# Shaping a minibinder for a cytidylyltransferase

A phenylalanine sits in a loop just past the end of a helix, at the edge of a mostly helical patch on 2-C-methyl-D-erythritol 4-phosphate cytidylyltransferase from Bacteroidota. This enzyme is the target for a 73-residue helical minibinder. All structures and binding outcomes here are computed predictions, and none has been measured.

Target sequence: MSTVGVILAAGSGSRTGLTIPKQFLKLGGKTVLEHSVQTFHDNKGIDEIVIVTAPEYMEQVKGLVQKNSWSKVTAILTGGKERYESSLAAVGHFSHAPETIMLFHDAARPLVSKRIIDDALKAMESFDAIDVAIPAVDTIVQCDSKGTCMTAIQDRSLLWHMQTPQGFRQKTIAEAYRIALKDARFNTTDDCGTVLRYLPEVKVGIVPGSKENIKLTYADDLSLLKFLLSKRER

Starting binder: DEVERMIKRARIFAFIFAAAAEDPEGYNKMKREVEKFEESIESGNDYENQEEAVSKVIDKIWEIYEKYARKRQ

Structure prediction before any mutation:
């Protein structure tokens, strides 16, 4: 049974306010993408890596693969404008291998750790779908549709923040999307949300993540990532 | 209206699978299936038939892609 890391790198990073796509921003002498791919490449439990990127970044990603000699990277796939379109590209690519374990990871989470990947792979021994997540720290409030009044406070002890990797057997995520694509009410969501909604008998296991496994979403996140990286190096 | 969203989704699906397979022939087959469905809508099929037809189009696109993915190996 093979294990594939799917690195999702098609996003433009528009919320950062920068013209350079966020996965190509530098962090400690390497791009954000390089940090994410290298951690998967170095993990003995990962057999194969595919990178999903936008057409305009294909040559740049090819250059990075060549520069780093990532022997486990076997394909660079074209993704779409929506995240689920990028996930679908990888799911379709592995249609010949329905039992393959697929870990979908945001390229913009450059500080994913060996421990998180190992725990995700181990959880796949007991689950057909898993999500790396951390417990909510702040109280989360429900508001009215206008965002003007509080309507409820959720039980924080039951709330978690989703991260990546998100893991699936190929056949499981493929079946979830086959159903979802036929549903006129299907909205864009993450891969675990699609499985949860469209395959209700499938349990989505939780794998504890890390507060350091942050996603580069806003410009200020880059400064925090630089600090966290420097702390790891001492 | 809902059918139009599903047709747009089917086209995106066909494009992404064809791009992943790097196979223009597979893409053209998938695109033609979507076009046949659009023509069926214009011929006045009822709503229930239209939803079934879109579902069949999506199944056909998936089948075509799986065939090309196996050939790539």
């Amino acid at each position: 049974m093979s294990t594939v890391g799917v690195i999702l790198a098609a996003g433009s990073g528009s919320r950062t306010g920068l013209t350079i796509p966020k996965q190509f921003l530098k962090l400690g002498g390497k791009t954000v993408l390089e940090h994410s791919v290298q951690t998967f490449h170095d993990n003995k439990g990962i057999d194969e890596i595919v990178i999903v990127t936008a057409p305009e970044y294909m040559e740049q990603v090819k250059g990075l693969v060549q520069k780093n000699s990532w022997s486990k990277v076997t394909a660079i796939l074209t993704g779409g404008k929506e995240r689920y379109e990028s996930s679908l590209a990888a799911v379709g690519h592995f249609s010949h291998a329905p039992e393959t374990i697929m870990l979908f990871h945001d390229a913009a989470r450059p500080l994913v750790s060996k421990r998180i990947i190992d725990d995700a792979l181990k959880a796949m021994e007991s689950f057909d779908a898993i999500d790396v997540a951390i417990p909510a720290v702040d109280t989360i409030v429900q508001c009215d549709s206008k965002g003007t009044c509080m309507t409820a406070i959720q039980d924080r002890s039951l709330l978690w923040h989703m991260q990546t990797p998100q893991g699936f057997r190929q056949k499981t995520i493929a079946e979830a999307y086959r159903i979802a694509l036929k549903d006129a009410r299907f909205n864009t969501t993450d891969d675990c949300g699609t499985v949860l909604r469209y395959l209700p008998e499938v349990k989505v296991g939780i794998v504890p993540g890390s507060k350091e496994n942050i996603k580069l979403t806003y410009a200020d996140d880059l400064s925090l990532l630089k600090f966290l990286l420097s702390k790891r190096e001492r | 209206d809902e059918v139009e969203r599903m047709i747009k989704r089917a086209r995106i699906f066909a494009f992404i699978f064809a791009a992943a397979a790097e196979d223009p022939e597979g893409y053209n087959k998938m695109k033609r299936e979507v076009e046949k469905f659009e023509e069926s809508i214009e011929s006045g099929n009822d709503y229930e038939n239209q939803e079934e037809a879109v579902s069949k189009v999506i199944d056909k696109i998936w089948e075509i892609y799986e065939k090309y993915a196996r050939k790539r190996q």

The starting design has no reliably predicted position on the target. Each round makes one or more replacements in the incumbent, the best binder so far, and compares the result with it.

Round 1. Phe13Lys puts a charge in place of an aromatic ring on the binder's first helix, where no contacts can yet be assigned. Against the incumbent, the predicted outcome is a loss. The placement stays uncertain, so contacts offer no explanation.

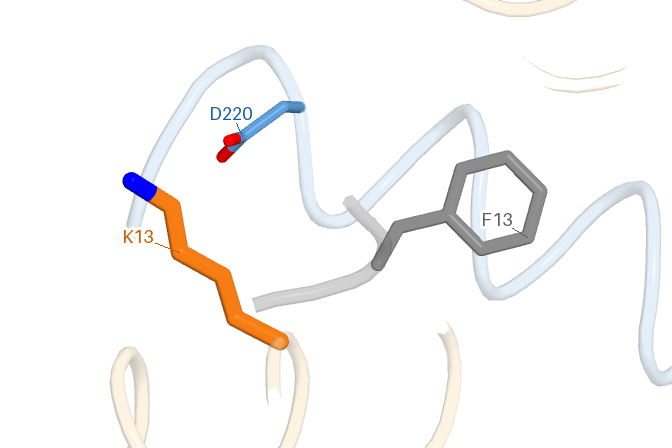
Phe13Lys near target Asp220, with the old binder laid onto the new pose, the old side chain in gray, the new one in orange and target residues in blue. In every panel, a dashed line is a polar contact in that particular model; a bond that most other predictions lack is treated as absent in the text.

Round 2. Ala20Ile/Arg72Gly adds bulk to the first helix and removes a side chain from the third, both without known partners. This mutant should bind less avidly than the incumbent. It also fails to settle on the target, leaving the cause unclear.

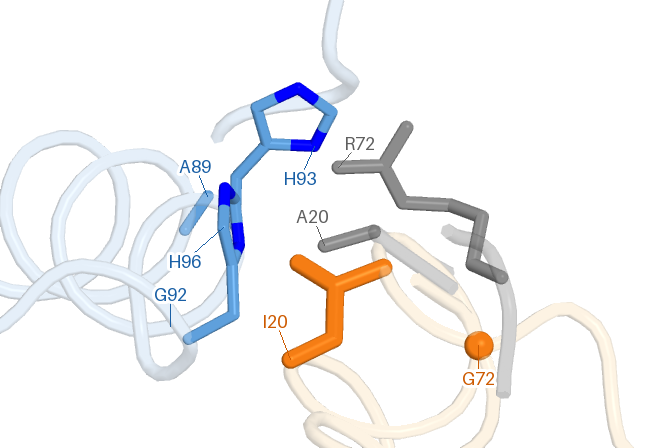
Ala20Ile/Arg72Gly with target Ala89, Gly92, His93 and His96.

Round 3. Glu2Asp/Phe13Leu/Trp62Phe shrinks two residues on the first helix and one on the third, none with established contacts. Once these are introduced, the predicted interaction strengthens, and all three are carried forward. A credible pose appears: Asp2 rests on target Ala184, Leu13 on Leu88 and Leu181, and Phe62 on Arg178 and Leu181. Smaller hydrophobic side chains may let both helices close around Leu181, though no single replacement can take the credit.

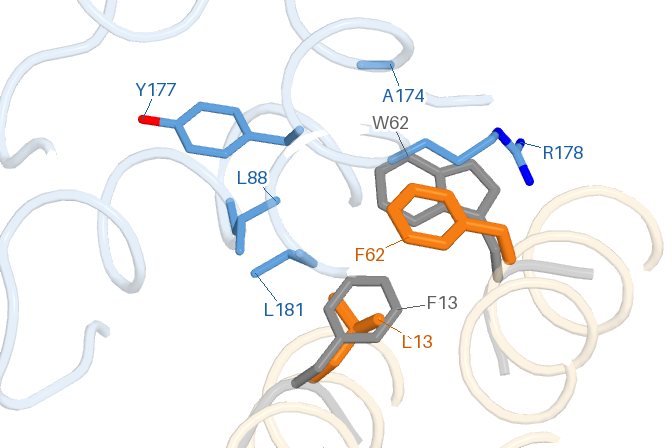
Phe13Leu and Trp62Phe with target Leu88, Ala174, Tyr177, Arg178 and Leu181.

Round 4. Arg9Met changes a first-helix residue that lies against target Leu181 and Phe186 and hydrogen-bonds to the backbone of Asp183 and Phe186. The computed outcome is a large loss, and the pose is no longer dependable. Methionine keeps a long, greasy chain but cannot donate hydrogen bonds, which suggests that arginine's grip on the loop backbone is essential here.

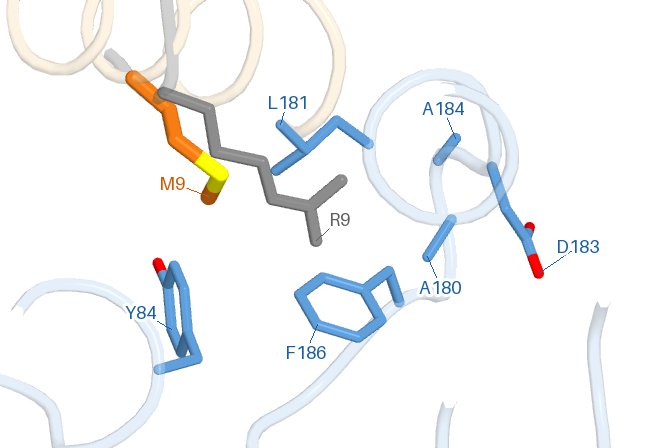
Arg9Met with target Leu181, Asp183, Ala184 and Phe186.

Round 5. Leu13Met/Glu51Asn/Glu66Asp alters the leucine on target Leu88 and Leu181, a glutamate grazing Ala184, and another salt-bridged to Arg178. The mutant is expected to bind far less avidly. No clear docking survives. Methionine may fit the leucines less snugly, or aspartate may fall short of Arg178, but the effects cannot be separated.

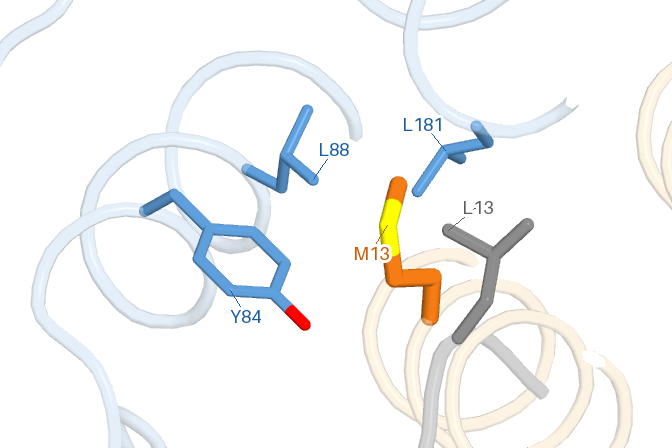
Leu13Met with target Tyr84, Leu88 and Leu181.

Round 6. Asp2Val/Asp59Gln/Glu66Ser removes three acids: Asp2 touches target Ala184, while Asp59 and Glu66, on the third helix, form salt bridges with Lys182 and Arg178 respectively. With these in place, the modelled interaction weakens sharply. The binder loses its defined position, plausibly because neutral side chains no longer complement that positively charged stretch.

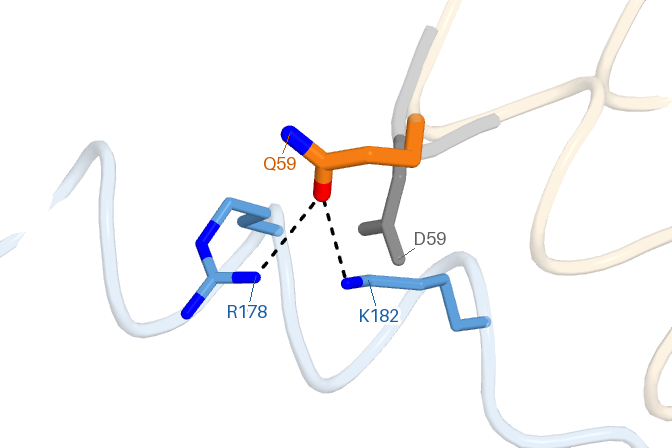
Asp59Gln with target Arg178 and Lys182.

Round 7. Asp2Tyr/Leu13Asp replaces the residues that meet target Ala184 and the Leu88 and Leu181 pair. The prediction is a heavy loss, with no trustworthy pose. Burying a carboxylate against leucines is costly and is the likelier cause, although the tyrosine may contribute.

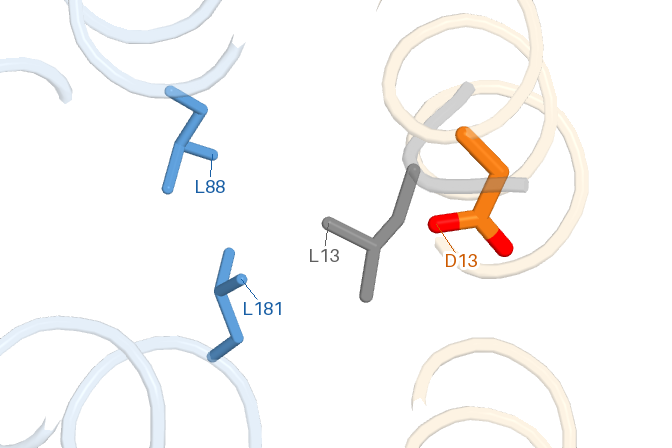
Leu13Asp with target Leu88 and Leu181.

Round 8. In Arg5Tyr/Glu66Ile/Gln73Asn, the outgoing residues hydrogen-bond to the backbone of target Ala184, pair with Arg178, and both touch His96 and bond to its backbone, in that order. This variant should bind less tightly than the incumbent. Asn73 still bonds to His96, but Tyr5 only brushes Ala184 and Phe186, Ile66 skims Ser95, and binder Ala69 loses its contact with Ser95. Trading polar links for glancing contacts probably explains the decline.

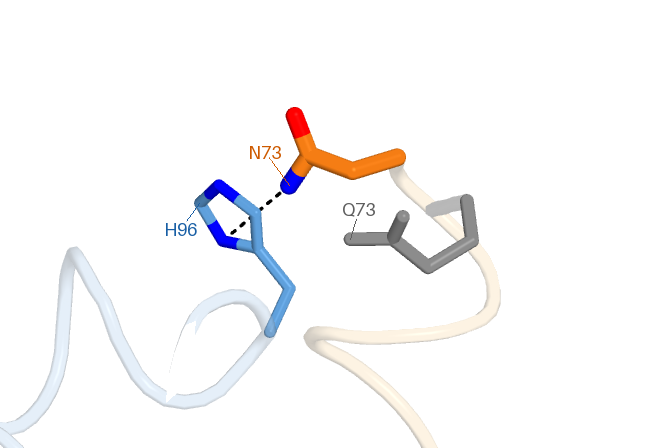
Gln73Asn with target His96.

Round 9. Ile12Lys/Tyr65Thr changes a first-helix isoleucine lying on target Glu85 and a third-helix tyrosine that covers Gly92 and Ser95 and bonds to the Gly92 backbone. Predicted binding strengthens greatly, making this the incumbent. Lys12 forms a salt bridge with Glu85, and Thr65 still touches Gly92. Binder Arg9 gains hydrogen bonds to the backbone of Leu181 and Ala184, while Phe17 reaches Leu88. Charge pairing and reduced bulk may together seat the binder better, but neither is tested alone.

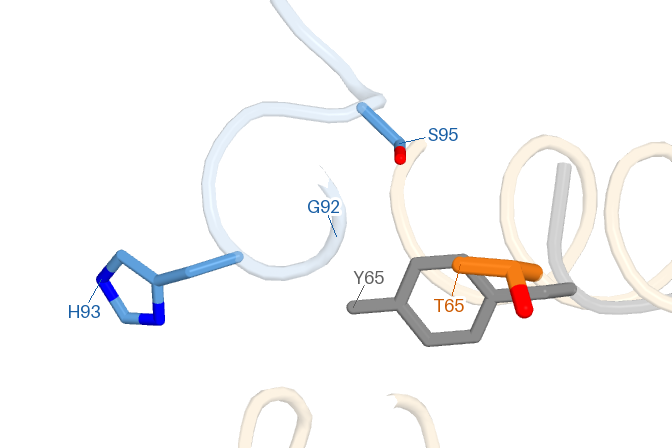
Tyr65Thr with target Gly92, His93 and Ser95.

Round 10. Ala69Phe enlarges a third-helix residue that sits against target Ser95 and His96. The calculated outcome is a loss. The ring keeps both partners and adds His93, so the contacts alone do not account for it. Perhaps the space suits only a small side chain.

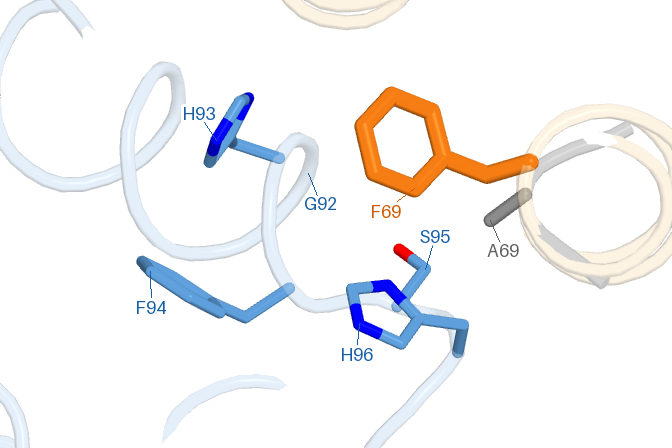
Ala69Phe with target Gly92, His93, Ser95 and His96.

Round 11. Arg9Asn/Glu48Lys/Ser55Gln changes the arginine bonded to the backbone of target Leu181, Asp183, Ala184 and Phe186, a loop glutamate with no lasting partner, and a serine against Lys182. The mutant should bind much less avidly. Its placement becomes uncertain. Asparagine is polar but probably too short to do arginine's job, consistent with round 4, though the other replacements may also hurt.

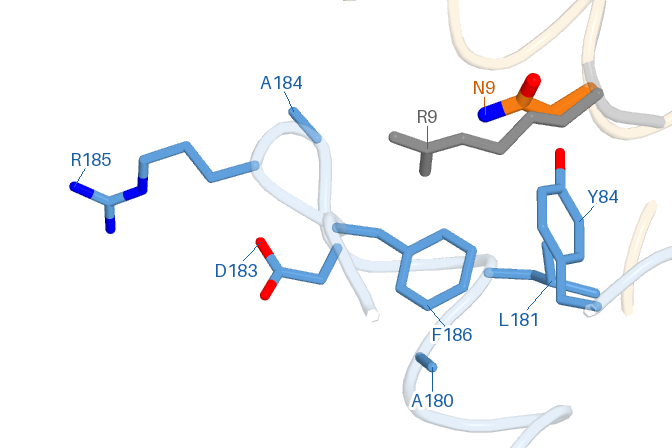
Arg9Asn with target Leu181, Asp183, Ala184 and Phe186.

Round 12. Ile16Ala/Ala69Thr/Arg72Glu replaces a first-helix isoleucine spanning target Glu85, Leu88 and Ala89, the alanine on Ser95 and His96, and an arginine just reaching His93. The computed interaction weakens. Ala16 retains only Leu88, Thr69 makes faint contacts around Gly92, His93, Ser95 and His96, and Glu72 has no regular partner. Binder Arg9 also loses its bond to Leu181. Thinner hydrophobic packing is one plausible cause.

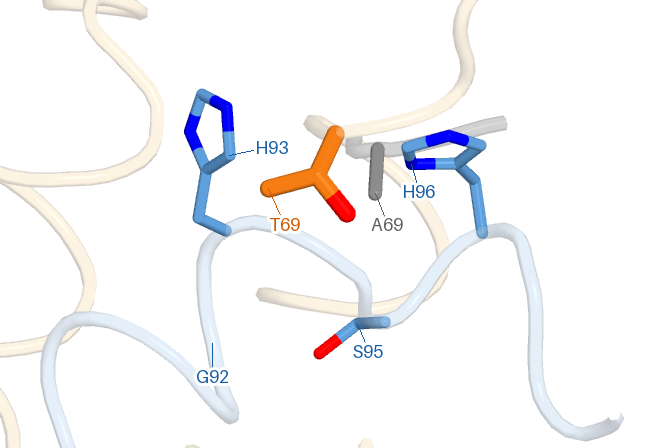
Ala69Thr with target Gly92, His93, Ser95 and His96.

Round 13. Phe17Val/Glu51Asp shrinks a first-helix ring covering target Leu88 and Gly92, plus a glutamate now free of steady contact. The predicted outcome is a large loss. Val17 hardly reaches those partners, and Asp51 stays unengaged. Binder Ala20 picks up Leu77 and Ile58 picks up Arg178, but Arg9 loses its bonds to Asp183, Ala184 and Phe186. The binder seems to shift without the ring's support.

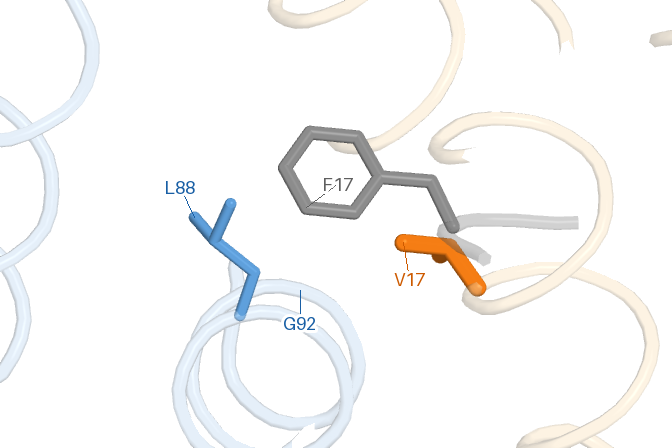
Phe17Val with target Leu88 and Gly92.

Round 14. Gln73His changes the binder's last residue, which in this incumbent has no consistent target contact. The mutant is predicted to bind more avidly and takes over as incumbent. His73 lies against target His96, so ring-to-ring packing probably extends the edge of the interface.

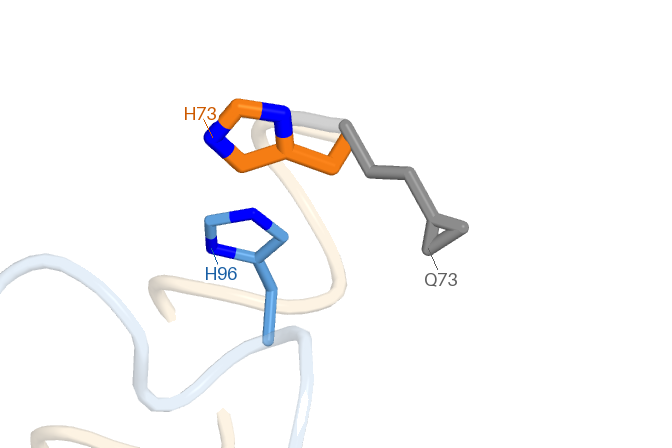
Gln73His with target His96.

Round 15. Ala69Phe returns, now alongside His73, with the alanine still on target Ser95 and His96. Once it is introduced, the modelled interaction weakens. Phe69 adds Gly92 and His93 to those partners. As in round 10, touching more of the target does not help, perhaps because the ring crowds the helix.

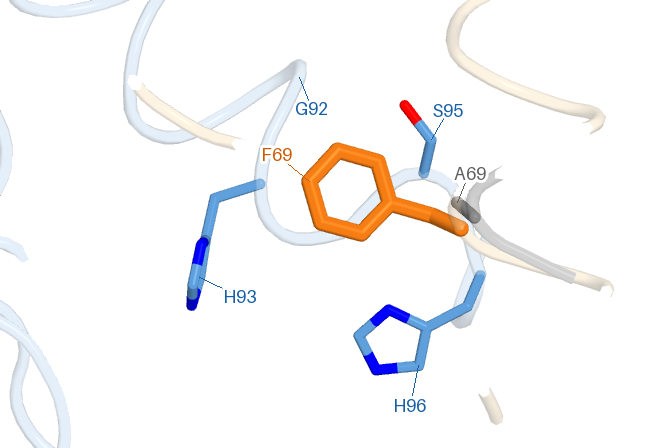
Ala69Phe with target Gly92, His93, Ser95 and His96.

Round 16. Phe17Trp/Glu66Ile/Ala69Phe changes the ring on target Leu88 and Gly92, a glutamate now only grazing Ser95, and the alanine on Ser95 and His96. The expected result is a loss. Trp17 keeps its partners and bonds to the Leu88 backbone, Ile66 meets Ser95, and Phe69 touches Gly92, His93 and Ser95. However, binder Leu13 leaves Leu181, Ile16 leaves Leu88, and Ala20 leaves Ala89. The added bulk may lift the first helix.

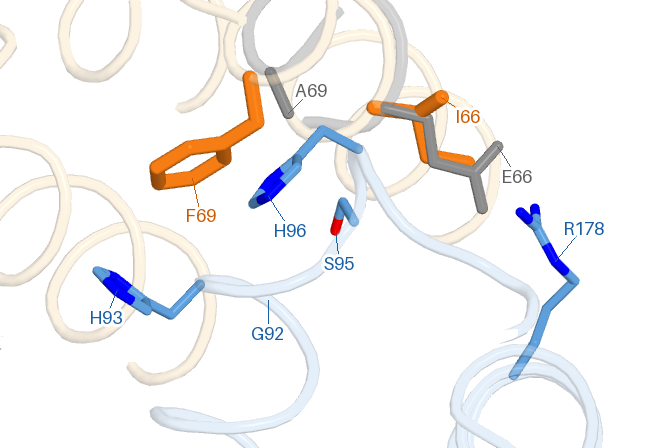
Glu66Ile and Ala69Phe with target Gly92, His93, Ser95, His96 and Arg178.

The best design is the one from round 14, carrying Glu2Asp/Ile12Lys/Phe13Leu/Trp62Phe/Tyr65Thr/Gln73His. It has a confidently modelled interface and is predicted to bind far better than the start.

Final binder: DDVERMIKRARKLAFIFAAAAEDPEGYNKMKREVEKFEESIESGNDYENQEEAVSKVIDKIFEITEKYARKRH

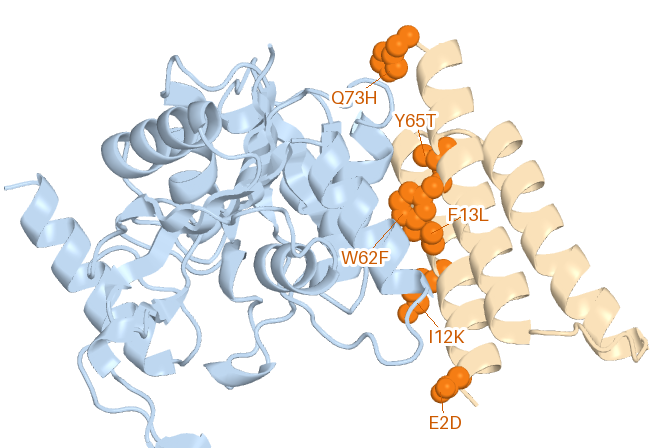
The final complex, with the target in pale blue, the binder in pale orange and side chains that differ from the start as orange spheres.

The predictions favor a hydrophobic center on target Leu88 and Leu181, supplied by binder Leu13, Ile16, Phe17, Ile58 and Phe62. They favor arginine at binder position 9, long enough to hydrogen-bond to the backbone from Leu181 to Phe186, with Arg5 assisting at Ala184. Around these go complementary charges: Lys12 for target Glu85, and Asp59 for Arg178 and Lys182. At the far edge, the preference is for compact residues at binder positions 65 and 69 and a histidine at 73 against target His96.

The changes to avoid are replacing Arg9 and enlarging Ala69, each predicted to weaken binding on its own. Charge at position 13, smaller side chains at 16 or 17, and removal of the acids facing the target's basic stretch also look unfavorable, though that evidence comes largely from combined replacements.